A tyrosine on a helix of actin-related protein 2/3 complex subunit 5, from Rhabditida, was the landmark of this site, offering both a ring to pack against and a hydroxyl for hydrogen bonding. All structures here were modeled, so every effect on binding is a prediction, not a measurement.

Target: MAKNMENTSYRKLDVDAYDPEKFEDNEDAETQAVGPDERQVSQLLQSMRLQDALKAALANPPLKTKNQAVKDRATALVTRVLTSFKTSDVENAIQGLDDGEVDLLMKYVYKAMDIQADNATCQYLLSWHAQVCCF

Starting minibinder, 85 residues: PSPEERRLIDAVIELFKDLVRIAEENPDDPDFSEEVALRIMRKWLRVALAQAEDREEVKREFRRRIEREFPPDIAEKILRLLDEA

The predicted pose of the binder on its target:
């Protein structure tokens, strides 16, 4: 309860976590533009390793690309993982994430809420939003 | 509204409160701007109204909650979205 009332740290950490200037010399646009490893996430989901799938979906966020389709695909992948959790397991899943992963998850949830129209997915997104905000 | 509709209205109102807070806390982040927040709010009003058995009844409940639970300047913006929905 008190944690979600003080979300200013998410804002600052997120900005500091990705500095485009830091990547200019060493950056491969393909590495940043590709996003999370969809095959790995799918294999983890098929194995019912939901927490591992969530962490994998949060890895390599496509922050450097201007390609909205790549960003939307990453958001869709995260959304697919979120809808695989039982609602009762959501709190424990969030507890297993570090602060950076939680911040990124919240950003994906908001982006998914902007994109999704499917009623069942919307219900899942509202459930995840409620738990992340209370965390 | 039905119990199911009330739960959805509650969840959407809580989402709107969080969107307002996030936009205020991130004034320089284009991914969390007021424009993005209002776009998400517009969509979720439409989602909620599409599921309503009595669309006007659900609109009235949203209006009541928005007027009661948000500052007047913010409530005015959200109410314009509701009227468009």
């Amino acid at each position: 309860m008190a944690k979600n009332m003080e979300n200013t740290s998410y804002r600052k950490l997120d900005v500091d976590a990705y500095d485009p200037e830091k990547f200019e010399d060493n950056e491969d646009a393909e590495t940043q533009a590709v996003g999370p490893d969809e095959r790995q996430v799918s294999q983890l989901l098929q194995s019912m390793r939901l927490q591992d799938a969530l962490k994998a979906a949060l890895a390599n966020p496509p922050l450097k690309t201007k390609n909205q389709a790549v960003k939307d695909r990453a958001t869709a992948l995260v959304t697919r993982v979120l809808t695989s959790f039982k609602t009762s397991d959501v709190e424990n899943a969030i507890q297993g994430l570090d602060d950076g992963e939680v911040d990124l998850l919240m950003k994906y949830v908001y982006k998914a809420m902007d994109i999704q129209a499917d009623n069942a997915t919307c219900q899942y997104l509202l459930s995840w939003h409620a738990q992340v905000c209370c965390f | 509204p039905s119990p199911e509709e009330r739960r959805l209205i509650d969840a959407v109102i809580e989402l709107f409160k969080d969107l307002v807070r996030i936009a205020e806390e991130n004034p320089d982040d284009p991914d969390f701007s007021e424009e993005v927040a209002l776009r998400i709010m517009r969509k979720w009003l439409r989602v909620a109204l599409a599921q309503a058995e009595d669309r006007e009844e659900v609109k009235r409940e949203f209006r009541r909650r928005i007027e009661r639970e948000f500052p007047p300047d913010i409530a005015e913006k959200i109410l314009r979205l509701l009227d468009e929905a």

That tyrosine, target Y110, lay against binder L19 and I22 of helix 1 and F32 of a loop. Binder D18 hydrogen-bonded to target Y110 and H129, while binder L15 and W44 shared target M113 and L126. On helix 2, binder R39 paired with target D114.

## Mutant 1: positions 22 and 51

Changing the binder's I to L at position 22 and Q to Y at position 51 was predicted to be neutral. L22 covered target Y110 as isoleucine had, and on helix 2, Y51 exchanged a glancing contact with target Q123 for packing against N119. Binder D31 gained salt bridges to target K71 and K111, without evident benefit. Neither substitution was kept.

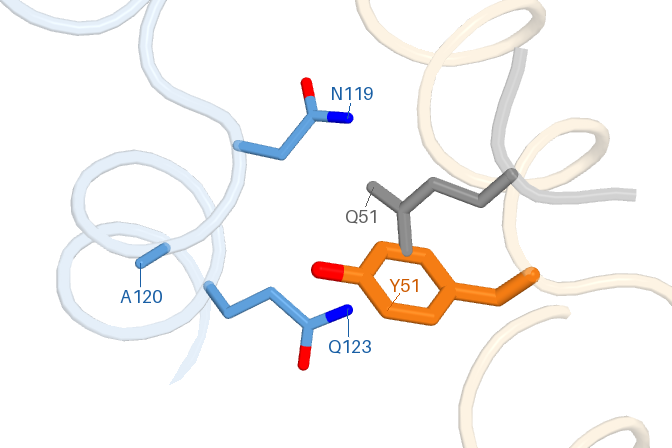
Q to Y at position 51, with the old side chain gray, the new one orange, and target N119, A120 and Q123 blue. In every panel, a dashed line is a polar contact in that particular model; only those that persist from model to model count as bonds in the text.

## Mutant 2: positions 19 and 22

L to W at position 19 with I to D at position 22 was predicted to be strongly deleterious. Both original residues had rested on target Y110, and no reliable pose emerged without them. Tryptophan may have crowded the ring, or aspartate may have been costly to bury beside it.

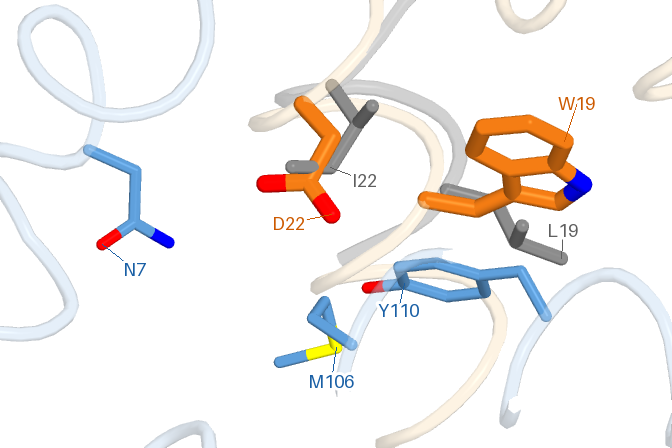
L to W at position 19 and I to D at position 22, overlaid on the earlier pose near target M106 and Y110.

## Mutant 3: positions 21 and 51

R to V at position 21 and Q to V at position 51 left predicted binding about the same. Position 21 had no consistent partner before or after, and V51 gave up only a faint touch on target Q123. Binder D31 again bridged to target K71 and K111, but the starting design stayed.

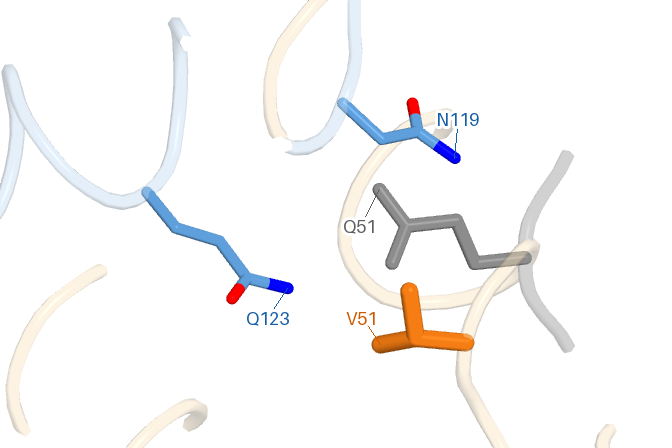
Q to V at position 51, beside target N119 and Q123.

## Mutant 4: positions 15 and 39

For L to K at position 15 with R to L at position 39, the predicted effect was strongly negative. The complex could not be placed with confidence. Lysine brought a charge to where L15 had nestled among target M113, L126 and H129, and leucine could not replace the salt bridge to target D114. Either could explain the loss.

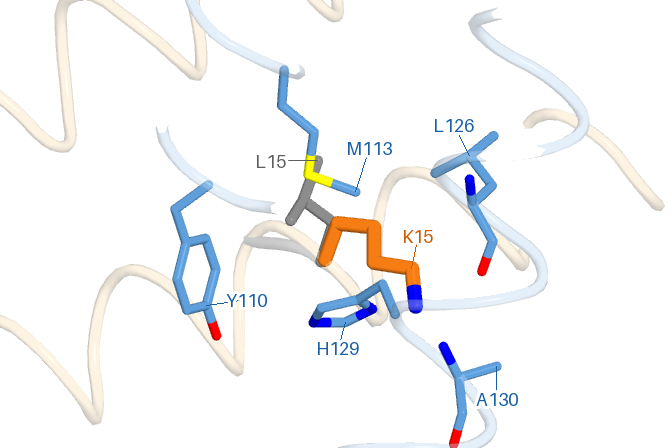
L to K at position 15, overlaid on the earlier pose among target M113, L126 and H129.

## Mutant 5: positions 25 and 40

With E to D at position 25 and I to K at position 40, the mutant was predicted to bind worse. Its pose was uncertain. E25 had made no steady contact, whereas I40 had leaned on target M113 and D114. I suspect that losing this hydrophobic packing outweighed any attraction between lysine and D114.

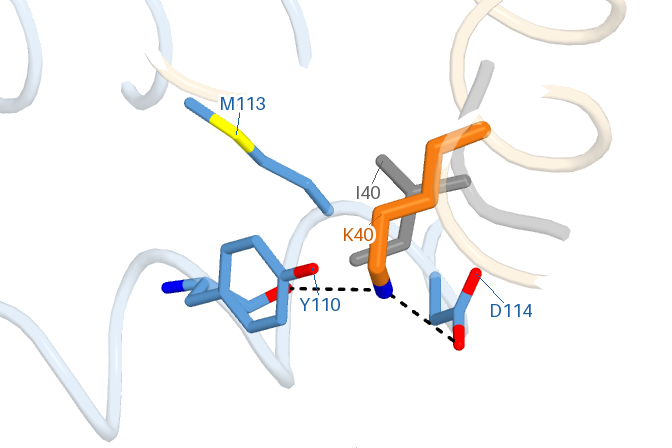
I to K at position 40, with target Y110, M113 and D114.

## Mutant 6: positions 15 and 31

Combining L to Y at position 15 with D to E at position 31 was predicted to be deleterious. No dependable pose remained. Tyrosine's hydroxyl may have suited leucine's place against target M113 and L126 poorly, although lengthening the loop residue D31, which had grazed target K111, could also have mattered.

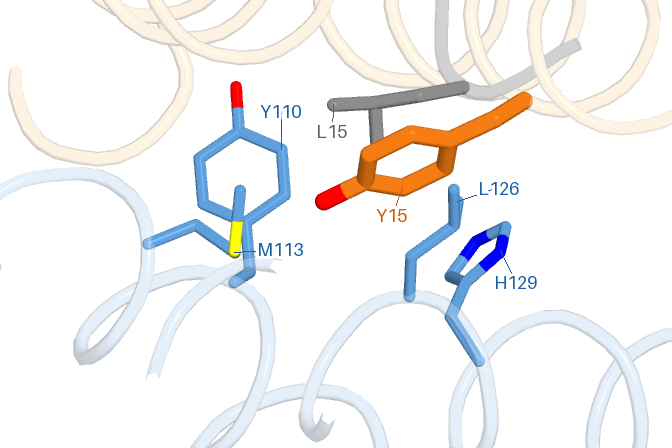
L to Y at position 15, among target M113, L126 and H129.

## Mutant 7: positions 15 and 32

L to F at position 15 and F to R at position 32 had a neutral predicted effect. F15 retained leucine's contacts with target M113, L126 and H129, suggesting room for a nonpolar ring. R32 lost the loop's packing against target K107 and Y110, at surprisingly little net cost. The pair was not carried forward.

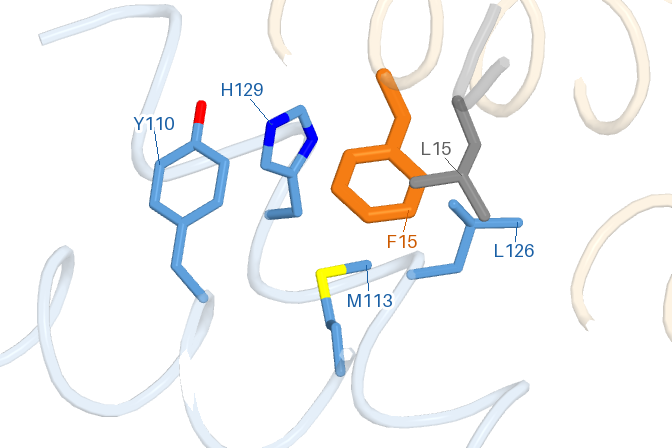
L to F at position 15, with target M113, L126 and H129.

## Mutant 8: positions 18 and 51

The mutant carrying D to L at position 18 and Q to V at position 51 was predicted to bind far worse. It had no trustworthy pose. Since V51 had been tolerated in mutant 3, the likelier cause was leucine, whose side chain could not make aspartate's hydrogen bonds to target Y110 and H129.

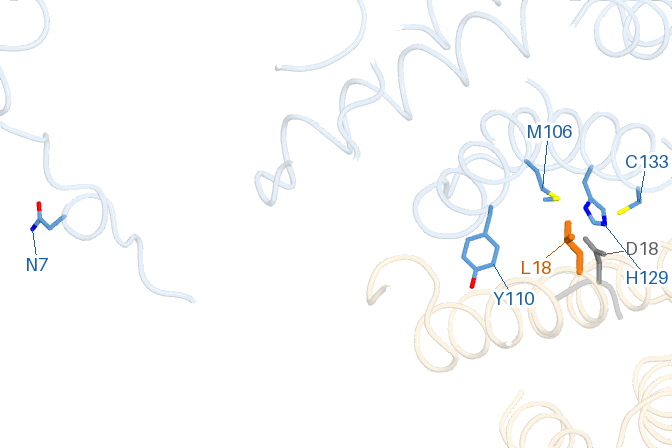
D to L at position 18, near target Y110 and H129.

## Mutant 9: positions 44 and 51

W to R at position 44 with Q to A at position 51 was predicted to be neutral. W44 had covered target M113, C122 and L126; R44 kept only C122, and A51 had no steady partner. As the pose shifted, binder A11 left target L126, and binder K43 traded its contacts with target Q116 for a salt bridge to D114, perhaps in compensation. The starting design remained the best design so far.

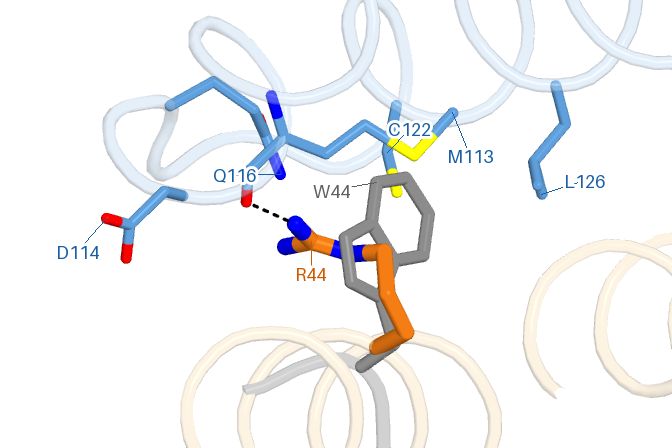
W to R at position 44, with target M113, C122 and L126.

## Mutant 10: positions 15 and 31

The predicted effect of L to F at position 15 with D to A at position 31 was negative. The pose was poorly defined. F15 had fitted against target M113, L126 and H129 in mutant 7, so suspicion fell on removing the acid near target K111, though that contact had been marginal.

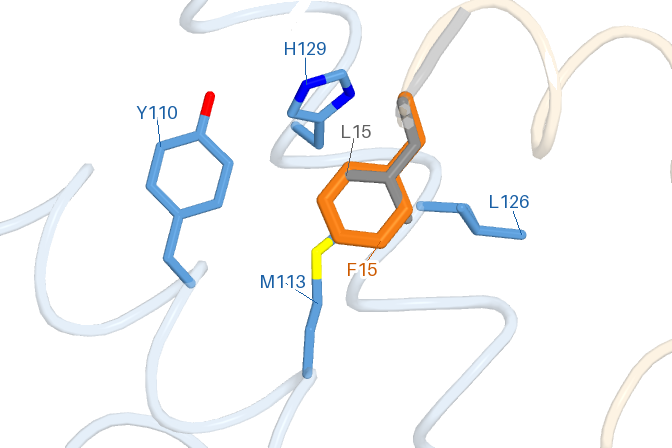
L to F at position 15, overlaid on the earlier pose beside target M113, L126 and H129.

## Mutant 11: positions 17 and 18

K to G at position 17 with D to S at position 18 was predicted to be beneficial. Serine kept the packing and hydrogen bond to target H129 but lost the bond to Y110, while binder D31 gained a salt bridge to target K111. Position 17 had no steady contact either way. A small hydroxyl may have been cheaper to bury than a carboxylate, but glycine's share could not be separated. This became the best design so far.

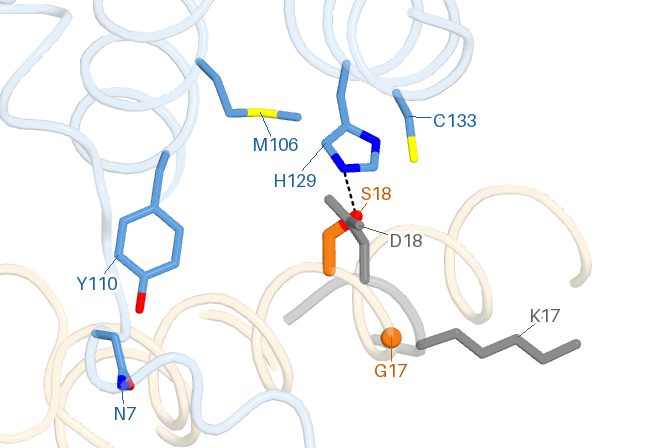
D to S at position 18 and K to G at position 17, with target Y110 and H129.

## Mutant 12: positions 14 and 21

After E to L at position 14 and R to W at position 21, the design was predicted to bind far better. E14 had only skimmed target H129, A130 and C133, and R21 only C133. In a shifted pose, L14 settled against target Y10, A130 and C133, W21 met target Y10, R11 and K12, and binder S18 hydrogen-bonded to target Y110. Together they probably buried more nonpolar surface along helix 1, and both were carried forward.

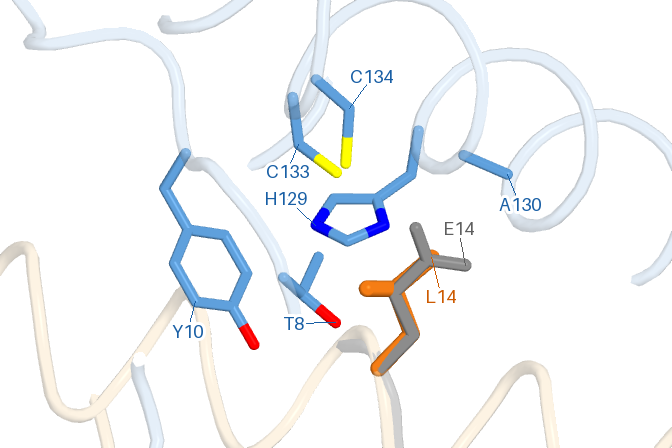
E to L at position 14, with the old binder overlaid on the new pose near target Y10, A130 and C133.

## Mutant 13: positions 14 and 17

On that background, L to Q at position 14 with G to P at position 17 was predicted to be strongly deleterious. Q14 held only target C133, and P17 lost glycine's faint contacts with target M5 and Y10. The pose moved: binder F32 reached target K111, but binder W44 and V47 left target L125 and C122, respectively. Proline may have distorted helix 1, possibly compounded by reduced packing at position 14.

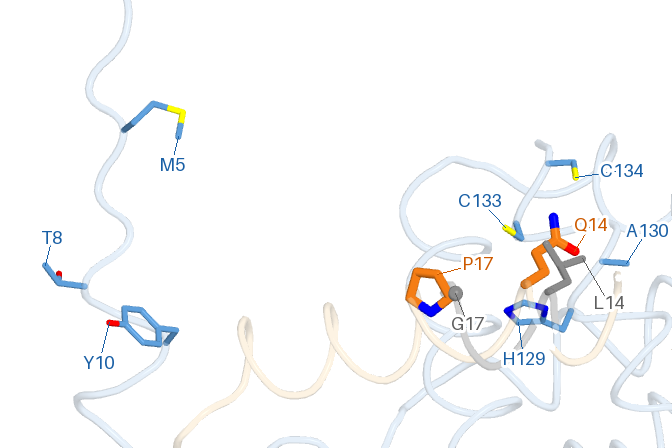
L to Q at position 14 and G to P at position 17, with target M5, Y10, A130 and C133.

## Mutant 14: positions 22 and 51

I to L at position 22 and Q to V at position 51 had a strongly negative predicted effect. L22 still lay on target Y110, and V51 still brushed target N119, losing only a slight touch on Q123. Each substitution had appeared in a neutral mutant of the starting design, and the contacts did not explain the difference.

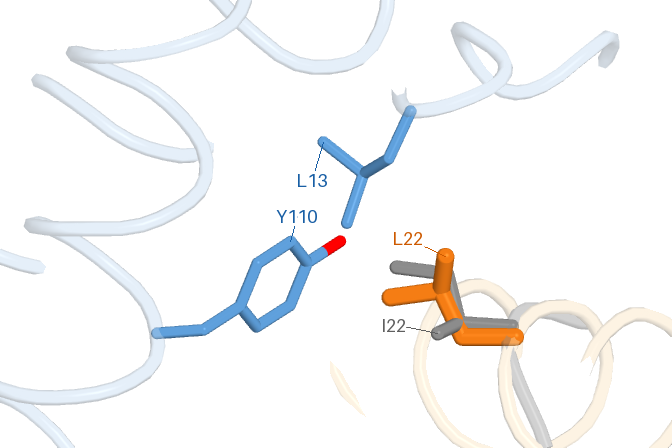
I to L at position 22, beside target L13 and Y110.

## Mutant 15: positions 26 and 43

With N to D at position 26 and K to R at position 43, the mutant was predicted to bind far worse. In the loop, D26 lost light contacts with target L13 and V15. R43, like lysine, only skirted the target around M113 and Q116. The pose shifted, but these small contact changes offered no clear cause.

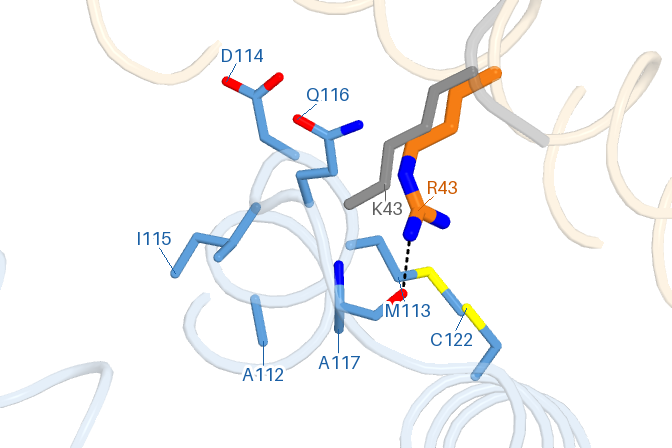
K to R at position 43, with target M113, D114, I115, Q116 and A117.

## Mutant 16: positions 44 and 68

For W to F at position 44 with R to D at position 68, the predicted effect was positive. F44 kept target M113, C122 and L126, giving up L125 and tryptophan's hydrogen bond to the M113 backbone. On helix 3, D68 lost a faint contact with target K3. The binder shifted, its L15 gaining target L126 and its S18 losing the bond to target Y110. The smaller ring may have let the helices seat better, though neither substitution was tested alone. Both joined the best design so far.

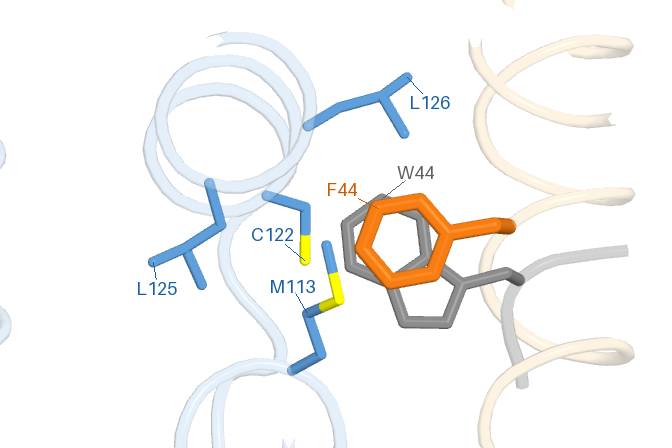
W to F at position 44, among target M113, C122, L125 and L126.

## Mutant 17: positions 14 and 50

L to Q at position 14 with A to Q at position 50 was predicted to be neutral. Q14 kept target C133 but lost H129 and A130, and binder V12 left target L126. Position 50, previously without a steady partner, hydrogen-bonded to target N119, perhaps offsetting those losses. The pair was not kept, but it made proline the stronger suspect in mutant 13.

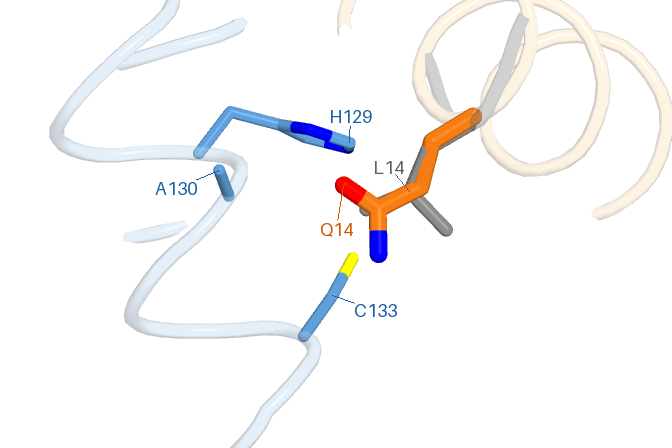
L to Q at position 14, beside target H129, A130 and C133.

## What the target wanted

The best design overall was mutant 16, predicted to bind far better than the start. It carried the new residues L14, G17, S18, W21, F44 and D68.

Final design: PSPEERRLIDAVILLFGSLVWIAEENPDDPDFSEEVALRIMRKFLRVALAQAEDREEVKREFRRRIEDEFPPDIAEKILRLLDEA

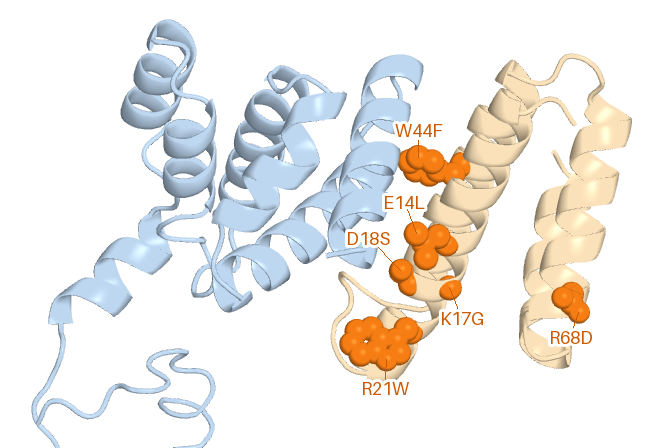
The final complex, with the target pale blue, the binder pale orange, and side chains that differ from the start as orange spheres.

The predictions favored a nonpolar face spanning two binder helices: L15, I40 and F44 around target M113, with A11, V12 and V47 extending coverage over target L126 and C122. Binder L14 lay against target A130 and C133, and binder L19 and I22 against target Y110. W21 arrived with the large gain but had no steady contact in the final pose, so its role remained uncertain.

Among polar groups, they favored a small hydrogen-bonding residue at position 18 facing target H129. The final design also retained an acid at 31 for target K111, a base at 39 for target D114, and K43 for the neighboring target backbone.

Because substitutions came in pairs, the warnings are inferences. The predictions disfavored lysine or tyrosine at 15, lysine at 40, leucine at 18, proline within helix 1, and added bulk with charge at 19 and 22. Even conservative substitutions at 22, 26, 31 and 43 appeared in deleterious mutants, and tolerance in one background did not ensure it in the next.